# Fitting a nanobody to the helical face of PncC

An aspartate projects from a helix of PncC, the nicotinamide-nucleotide amidohydrolase from Alphaproteobacteria, placing a negative charge among leucines and arginines. A nanobody covers this patch and a neighbouring strand with its three binding loops, CDR1, CDR2 and CDR3. All structures here are modelled, and all binding effects are predicted from them rather than measured.

Target sequence: MLPDTFLARMPDALMRLRTAGRRIVTAESCTGGLLAASLTHAAGSSDVVAGGFVTYSNSMKHHTLGVSLNLLERHGAVSREVAAAMAQGALAHAPDANMAVSITGIAGPGGAVPDKPVGLVWFGTACGGQVDTVSHVFAGTRTEIRAQAVRIALSLLLDHADRLNAG

Starting nanobody: AVQLQASGGGFVQPGGSLRLSCAASGFSVELTTMGWFRQAPGKEREFVSSILALTDITNYADSVKGRFTISRDNSKNTVYLQMNSLRAEDTATYYCAKTRRLSSGIRAVYWGQGTQVTVSS

In silico complex, binder last:
């Protein structure tokens, strides 16, 4: 559950996105819809939020967002390549959106594999023909890792809000 | 209007401490990834530190890790840079900036006037 102090900032965050002309679509895995829920918490969010996808399984990432099976097999779901593909896929399947953000990660307490610790989360953004990715390794419980991932995804939306739509 | 007002610079001996402040108006520091940059005479402006929008996540240049701490006070719409264990090499004009996080790194989008920090015995 995200804190009330964070949720209280959503009207201002939505205003910034609206002023920049953004229509947002989300693609979530480990956060299970928490990002979309945070974005839609404030009244009036329908002007900014087009919708979201929750693609928890690899099968859902492939069939719903078009993430190739090759990428999933070669890089794993928690990877730069899959985060990029998730954001691109979400944008491609959301005709009234012009910006996407994706989240895929290991929220724990289990699920670590070699070179991918618990708390590793990859993020993708897709806007204006550009795709960017970043990752973080978060500390804390499953609940804390998921909440931190939502905060970063919102931070990325705000960081990229001023990009030109046609450029 | 967007304004950034950096202050707190001055003369300090090696090993000393200073705290820089950056008061912002016209936008929310909480909703903006904020950063500090510095420029020594004859050198390019270089990244010092950043704090990401809506988070407590910070980044530091290798040359200042463990000595400098970025923070913000959302109620005062102000970002701080606590500089400890100062060295002569830290002498520069320090700038507070609105930044954008990109795959290639953190880039300043807008910055205000700088504040001079001089570290000399």
């Amino acid at each position: 559950m995200l804190p009330d102090t964070f949720l209280a900032r959503m009207p201002d965050a939505l205003m910034r996105l609206r002023t920049a002309g953004r229509r947002i679509v989300t693609a979530e895995s480990c956060t299970g819809g928490l990002l979309a829920a945070s974005l839609t918490h404030a009244a009036g969010s329908s002007d900014v939020v087009a919708g979201g996808f929750v693609t928890y399984s690899n099968s859902m990432k492939h069939h719903t967002l078009g993430v190739s099976l090759n990428l999933l097999e070669r890089h794993g779901a928690v990877s730069r390549e899959v985060a990029a593909a998730m954001a691109q896929g979400a944008l491609a399947h959301a005709p009234d959106a012009n910006m996407a953000v994706s989240i895929t990660g290991i929220a724990g307490p289990g699920g670590a594999v070699p070179d991918k610790p618990v708390g590793l989360v990859w993020f993708g953004t897709a806007c204006g023909g550009q795709v960017d990715t970043v990752s973080h390794v978060f500390a804390g419980t499953r609940t804390e890792i998921r909440a931190q991932a939502v905060r970063i995804a919102l931070s990325l939306l705000l960081d990229h809000a001023d990009r030109l739509n046609a450029g | 209007a967007v304004q950034l007002q950096a202050s707190g610079g001055g003369f300090v001996q090696p090993g000393g401490s200073l705290r820089l402040s950056c008061a912002a108006s016209g936008f929310s520091v909480e909703l903006t990834t904020m950063g500090w940059f510095r420029q020594a005479p004859g050198k390019e402006r270089e990244f010092v530190s950043s704090i990401l929008a809506l988070t407590d996540i910070t980044n530091y240049a290798d040359s200042v890790k463990g000595r400098f701490t970025i923070s913000r006070d959302n109620s005062k719409n102000t970002v701080y840079l606590q500089m400890n264990s100062l060295r002569a090499e830290d002498t520069a004009t320090y700038y507070c900036a609105k930044t954008r996080r990109l795959s290639s790194g953190i880039r300043a989008v807008y910055w205000g006037q700088g504040t001079q920090v001089t570290v000399s015995s």

Numbering runs sequentially along each chain, without an antibody scheme. The aspartate is target Asp159, initially contacted by binder Thr33 and Arg100. Every replacement is in the binder, and each mutant is built from and compared with the reference, the best design so far.

## 1. Leu31 to Val

Versus the starting reference, the Leu31 to Val mutant is probably the weaker binder. In CDR1, Leu31 rests against target Asp12 and Leu158, and its backbone hydrogen-bonds to Arg16. The mutant cannot be placed reliably on the target, perhaps because valine is too short to fill that space. Leucine stays.

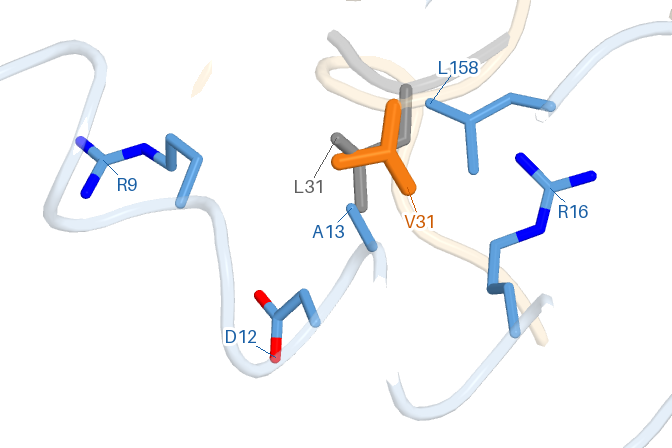
Leu31 to Val near target Asp12, Arg16 and Leu158, with the old side chain gray, the new one orange and target residues blue. Only one of the repeated predictions is pictured each time, with dashes for its possible hydrogen bonds; only those that persist from model to model count as bonds in the text.

## 2. Thr55 to His

For Thr55 to His, the predicted outcome is a gain of affinity. This CDR2 threonine lies against target Arg151 and Ile152. Histidine keeps both contacts and also meets Gln148, forming a hydrogen bond. The reach of its polar ring plausibly outweighs a lost contact between binder Arg101 and target Leu156. His55 joins the reference.

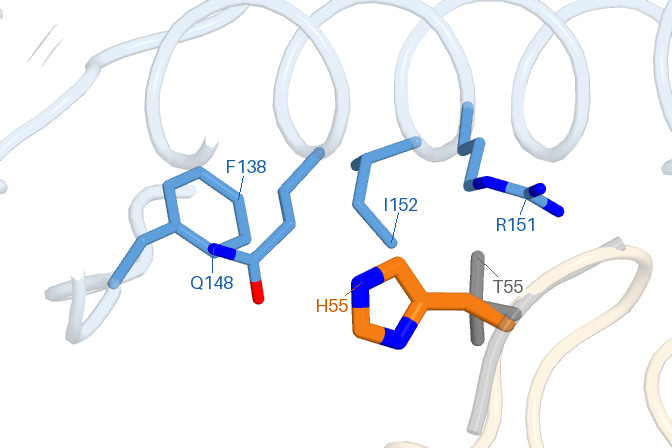
Thr55 to His beside target Gln148, Arg151 and Ile152.

## 3. Ser103 to Arg

Ser103 to Arg appears highly detrimental to predicted binding. In the reference, this CDR3 serine only grazes the target strand at Asp132, Thr133 and Val134. Arginine might seem a natural partner for the aspartate, but no dependable complex emerges, possibly because it is too bulky. Serine is kept.

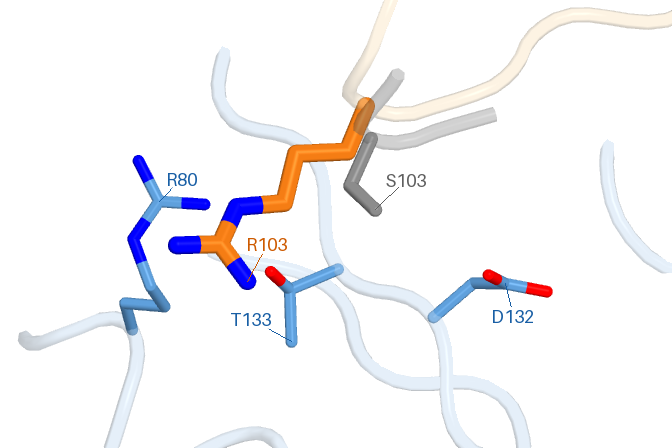
Ser103 to Arg with target Arg80, Asp132 and Thr133.

## 4. Arg100 to Val

Think of Arg100 to Val as a predicted upgrade to binding. The CDR3 arginine leans on target Asp159, whereas valine sits against Asp162 and Arg163. Binder Leu102 also gains contact with target Arg163, and binder Val109 with target Ala166. A compact, uncharged side chain may let the loop settle nearer that target arginine. Val100 is carried forward.

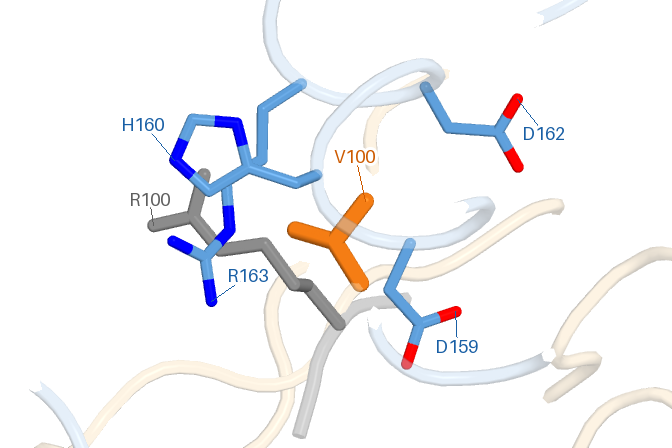
Arg100 to Val beside target Asp159, Asp162 and Arg163.

## 5. Arg101 to Glu

Against the reference, the Arg101 to Glu mutant is predicted to be the stronger binder. This CDR3 arginine forms a salt bridge with target Asp159, a hydrogen bond to Ser155 and a backbone bond to Arg163. Glutamate instead lies across target Val134 and Leu156, hydrogen-bonds to His136 and makes a backbone bond to Asp159.

Nearby contacts shift too: binder Ala53 gains a backbone bond to target Ser155, while binder Val100 and Leu102 each lose some packing. Glutamate seems to suit this spot by combining a nonpolar stem with a hydrogen-bonding tip. Glu101 enters the reference.

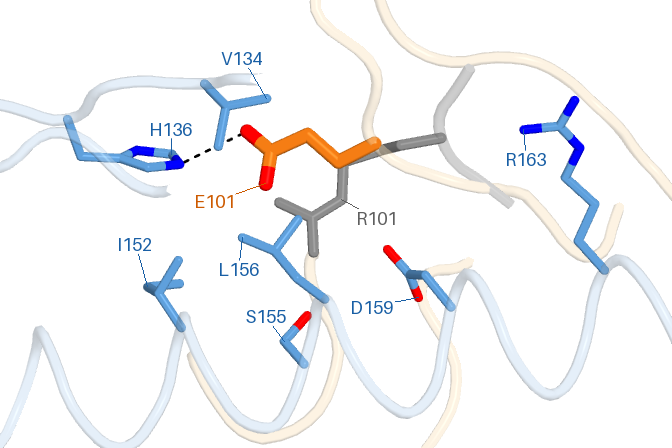
Arg101 to Glu among target Val134, His136, Leu156 and Asp159.

## 6. Glu101 to Ala

For Glu101 to Ala, the predicted outcome is a large loss of affinity. Alanine preserves the backbone bond to target Asp159 but reaches none of Val134, Leu156 or His136. Binder Leu102 and Ser103 also lose contacts with target Asp132. Regained packing on target Asp162 and Arg163 apparently cannot compensate, so glutamate remains.

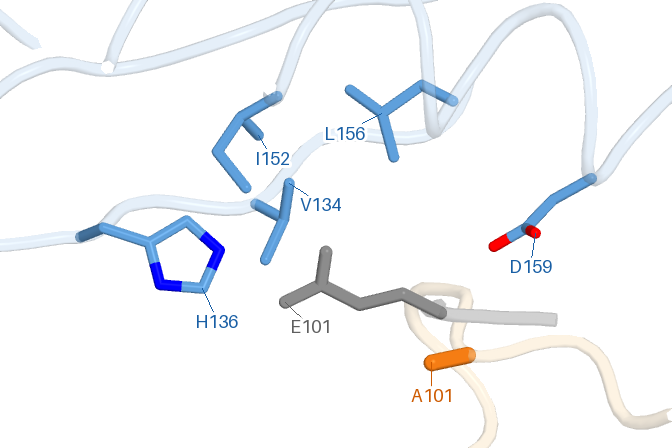
Glu101 to Ala with target Val134, His136 and Leu156.

## 7. Thr99 to Ala and Leu102 to Thr

Together, Thr99 to Ala and Leu102 to Thr appear beneficial to modelled binding. In CDR3, position 99 brushes target Asp159 before and after, with alanine also skimming Asp162. Position 102 trades packing against target Asp132 for glancing contacts with that strand and Arg163.

Binder Glu101 gains a backbone bond to target Arg163, so the benefit may be indirect. Neither replacement can be credited alone, and both are carried forward.

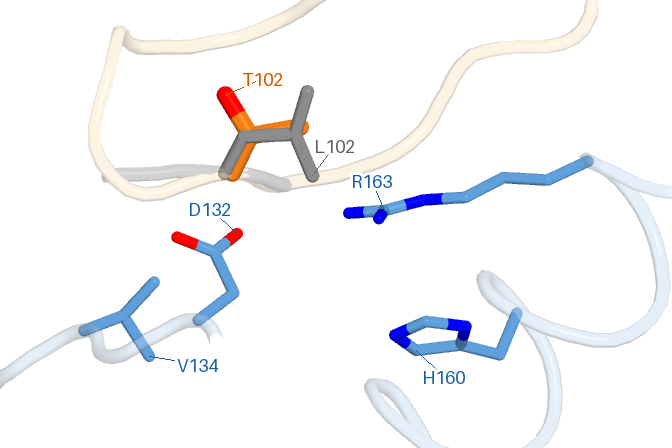
Leu102 to Thr near target Asp132, Val134 and Arg163.

## 8. Thr32 to Ser

Think of Thr32 to Ser as neutral for predicted binding. Both side chains offer a hydroxyl from CDR1, and both hydrogen-bond to target Arg16, suggesting that threonine's methyl matters little. Binder Lys98 gains packing against target Asp162 but also approaches the like-charged Arg16. The reference keeps threonine.

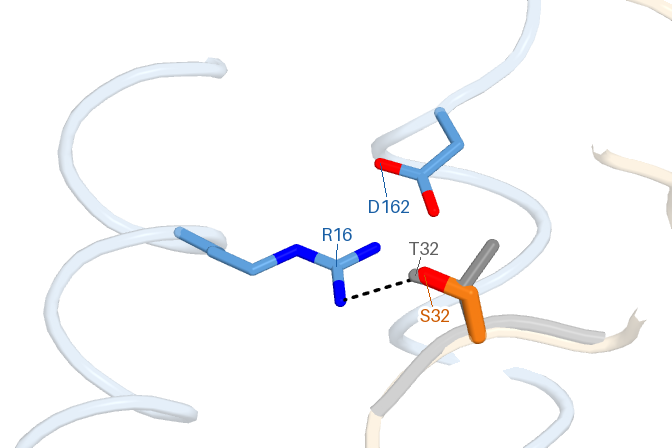
Thr32 to Ser with target Arg16 and Asp162.

## 9. Glu101 to Leu

Compared with the reference, the Glu101 to Leu mutant is expected to bind more weakly. Leucine retains contact with target Val134 and the backbone bonds to Asp159 and Arg163, but loses Leu156 and the hydrogen bond to His136. Nonpolar bulk seems to do only part of glutamate's job. Glu101 stays.

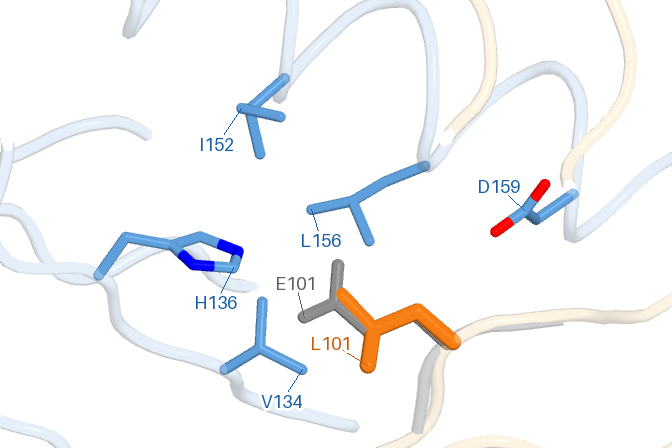
Glu101 to Leu beside target Val134, His136 and Leu156.

## 10. Thr33 to Tyr and Lys98 to Tyr

For Thr33 to Tyr with Lys98 to Tyr, the prediction is a steep loss of affinity. In the reference, Thr33 in CDR1 hydrogen-bonds to target Asp159, and Lys98 in CDR3 forms a salt bridge with target Asp162. The mutant has no trustworthy binding arrangement. Two aromatic rings may crowd the helix, though their effects cannot be separated. Neither is kept.

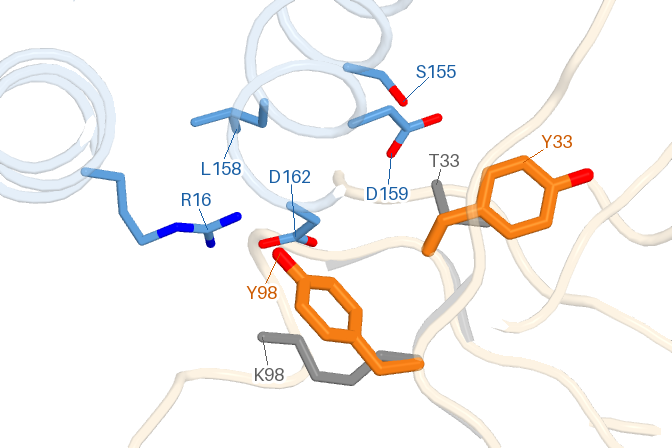
Thr33 to Tyr and Lys98 to Tyr, overlaid on the reference pose near target Asp159 and Asp162.

## 11. Thr33 to Lys

Thr33 to Lys appears detrimental to computed binding. The hydrogen bond to target Asp159 becomes a salt bridge, but binder Lys98 loses its own bridge to target Asp162. Among other packing shifts, binder Leu54 leaves target Leu158. Accommodating the long lysine may cost more than the new charge pair returns. Threonine remains.

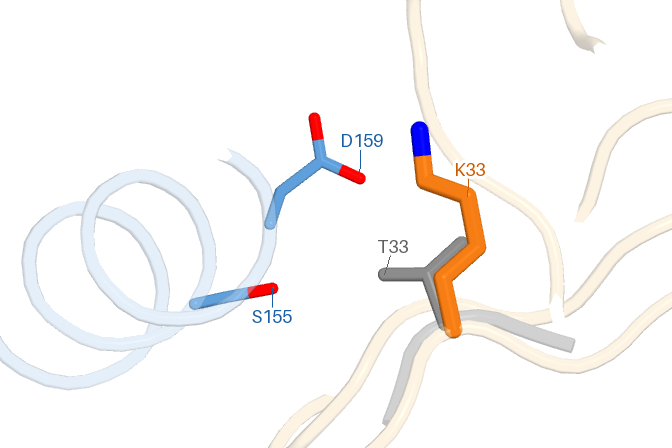
Thr33 to Lys with target Ser155 and Asp159.

## 12. Ser28 to Arg

Think of Ser28 to Arg as a major downgrade to predicted binding. This CDR1 serine sits at the rim, scarcely meeting target Arg9. The replacement brings two positive charges close together, making repulsion the likely explanation. Serine stays.

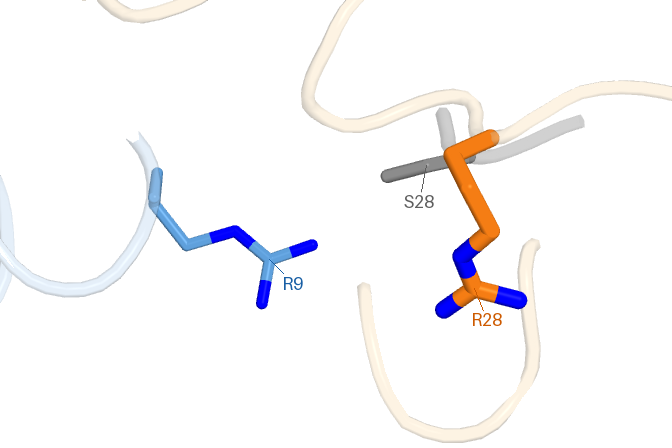
Ser28 to Arg beside target Arg9.

## 13. Leu54 to Gln

Versus the reference, the Leu54 to Gln mutant is predicted to be a far weaker binder. Leu54 in CDR2 nestles among target Phe6, Leu154 and Leu158, with a backbone bond to Arg151. Glutamine yields no convincing complex, plausibly because this hydrophobic patch offers its amide little to bond with. Leucine is retained.

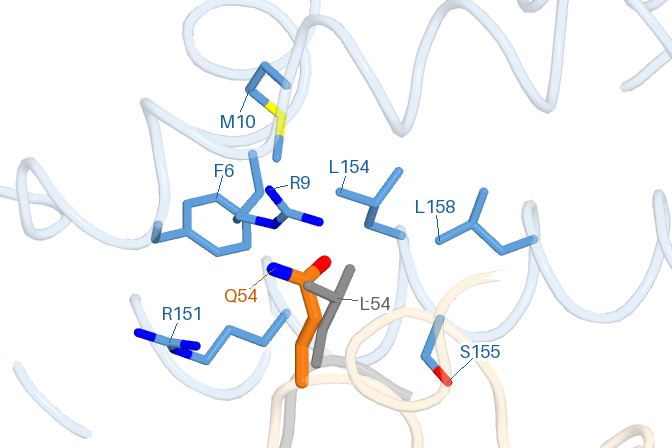
Leu54 to Gln, overlaid on the reference pose among target Phe6, Leu154 and Leu158.

## 14. Thr32 to Gln

For Thr32 to Gln, the expected outcome is a loss of affinity. The hydrogen bond to target Arg16 gives way to faint contacts with Arg16 and Asp159. Binder Val100 and Glu101 lose contact with target Arg163, and binder Leu54 with target Phe6, although Glu101 gains a backbone bond to target His160. Given serine's result, a short hydroxyl side chain seems the better fit. Thr32 stays.

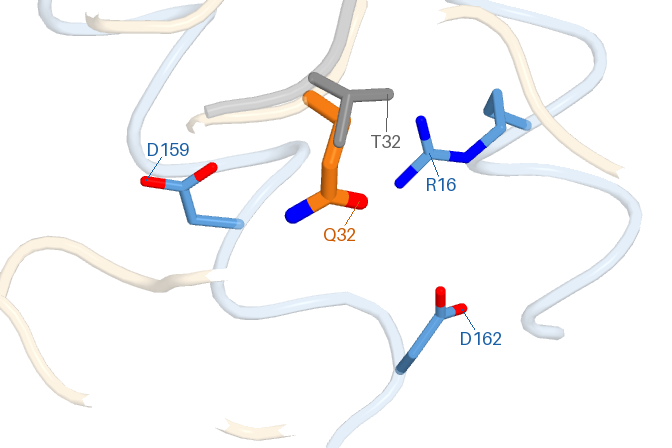
Thr32 to Gln near target Arg16, Asp159 and Asp162.

## 15. Ala53 to Thr

Ala53 to Thr appears severely detrimental to modelled binding. This CDR2 alanine presses against target Ser155 and hydrogen-bonds to it through the backbone. The mutant's placement is uncertain, but such a close approach probably leaves no room for a branched side chain. Alanine is kept.

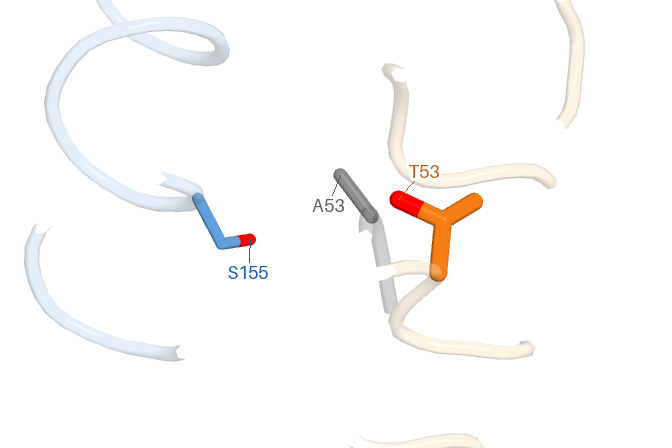
Ala53 to Thr, overlaid on the reference pose beside target Ser155.

## 16. Leu31 to Tyr

Think of Leu31 to Tyr as a large predicted downgrade to binding. Tyrosine still meets target Asp12 and Leu158, adds Arg9 and Ala13, and hydrogen-bonds to the Arg9 backbone. However, the backbone bond to target Arg16 disappears, and binder Leu54, His55 and Lys98 lose contacts with target Phe6, Gln148 and Asp162, respectively. The ring may push the wider interface out of register. Leucine remains.

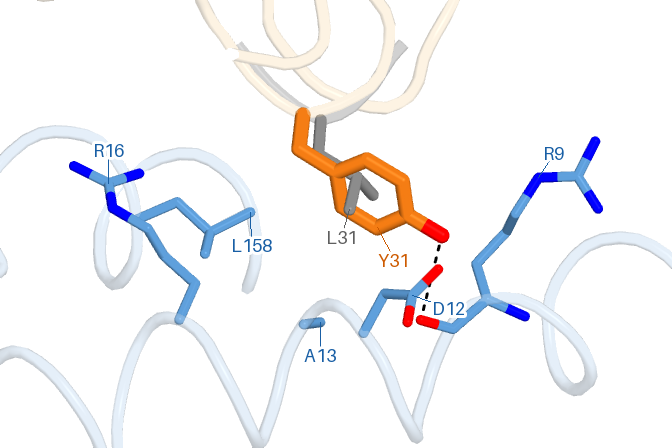
Leu31 to Tyr among target Arg9, Asp12, Ala13, Arg16 and Leu158.

## 17. Leu31 to Phe

Against the reference, the Leu31 to Phe mutant is expected to be the weaker binder. Phenylalanine keeps target Asp12 and Leu158 and adds packing against Ala13 and Arg16, but it too loses the backbone bond to Arg16. With valine and tyrosine, this suggests a space suited to leucine's size and shape. Leu31 stays.

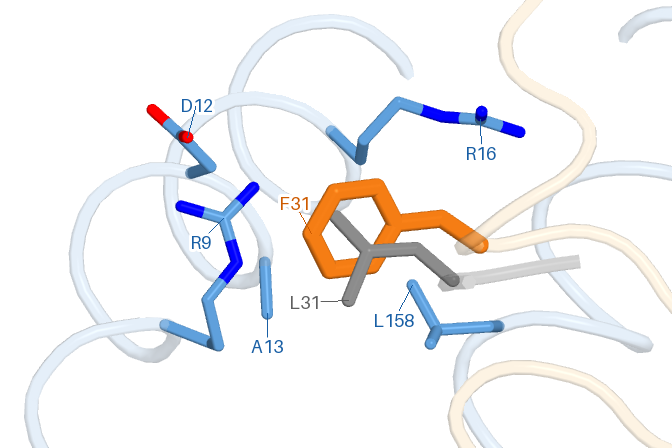
Leu31 to Phe among target Asp12, Ala13, Arg16 and Leu158.

## 18. Thr33 to Tyr and Val100 to Glu

For Thr33 to Tyr with Val100 to Glu, the predicted outcome is a large loss of affinity. Thr33 normally bonds to target Asp159, while Val100 rests on target Asp159 and Arg163. No reliable complex is obtained. Tyrosine could crowd the aspartate and glutamate could repel it, but neither is tested alone. The reference is unchanged.

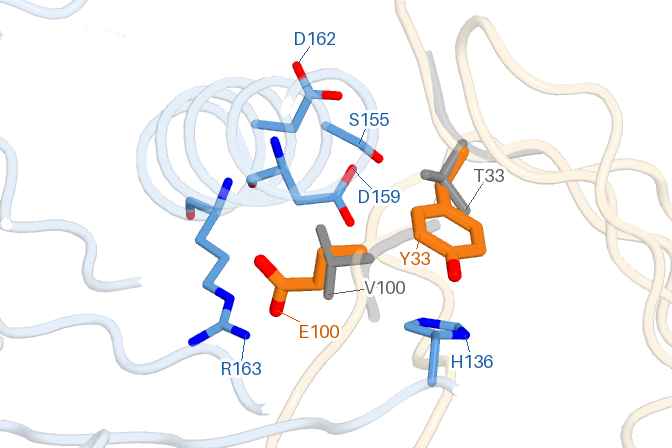
Thr33 to Tyr and Val100 to Glu, overlaid on the reference pose near target Asp159, Asp162 and Arg163.

## What this target wants from a binder

The best design overall is mutant 7, predicted to bind far better than the start. It carries Thr55 to His, Thr99 to Ala, Arg100 to Val, Arg101 to Glu and Leu102 to Thr.

Final nanobody: AVQLQASGGGFVQPGGSLRLSCAASGFSVELTTMGWFRQAPGKEREFVSSILALHDITNYADSVKGRFTISRDNSKNTVYLQMNSLRAEDTATYYCAKAVETSSGIRAVYWGQGTQVTVSS

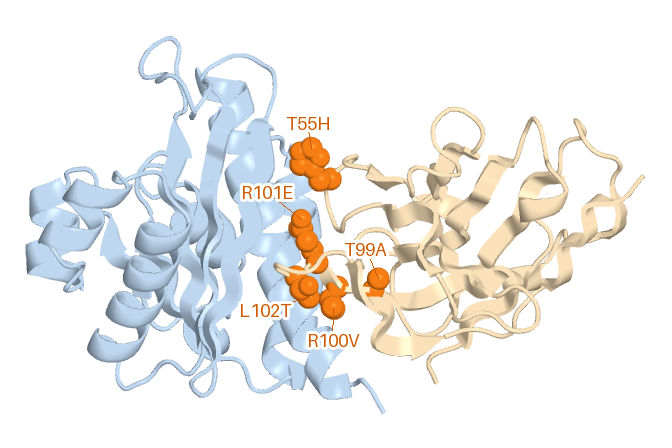
The final complex, with the target pale blue, the binder pale orange and side chains that differ from the start as orange spheres.

The predictions favor a hydrophobic centre in which binder Leu31 and Leu54 share target Leu158, with a small Ala53 against target Ser155. Beside it, they favor short hydroxyl side chains at binder positions 32 and 33, bonding to target Arg16 and Asp159, and histidine at 55 to reach target Gln148.

In CDR3, they favor a compact nonpolar residue at 100 and glutamate at 101, which both packs and bonds to target His136. Binder Ala99 and Thr102 are supported only as a pair, and the Lys98 bridge to target Asp162 is not tested alone.

They disfavor bulk at binder positions 33, 53 and 103, aromatic rings or a shorter chain at 31, a polar amide at 54 and positive charge at 28. An added salt bridge or hydrogen bond is no guarantee of better predicted binding when it displaces contacts elsewhere.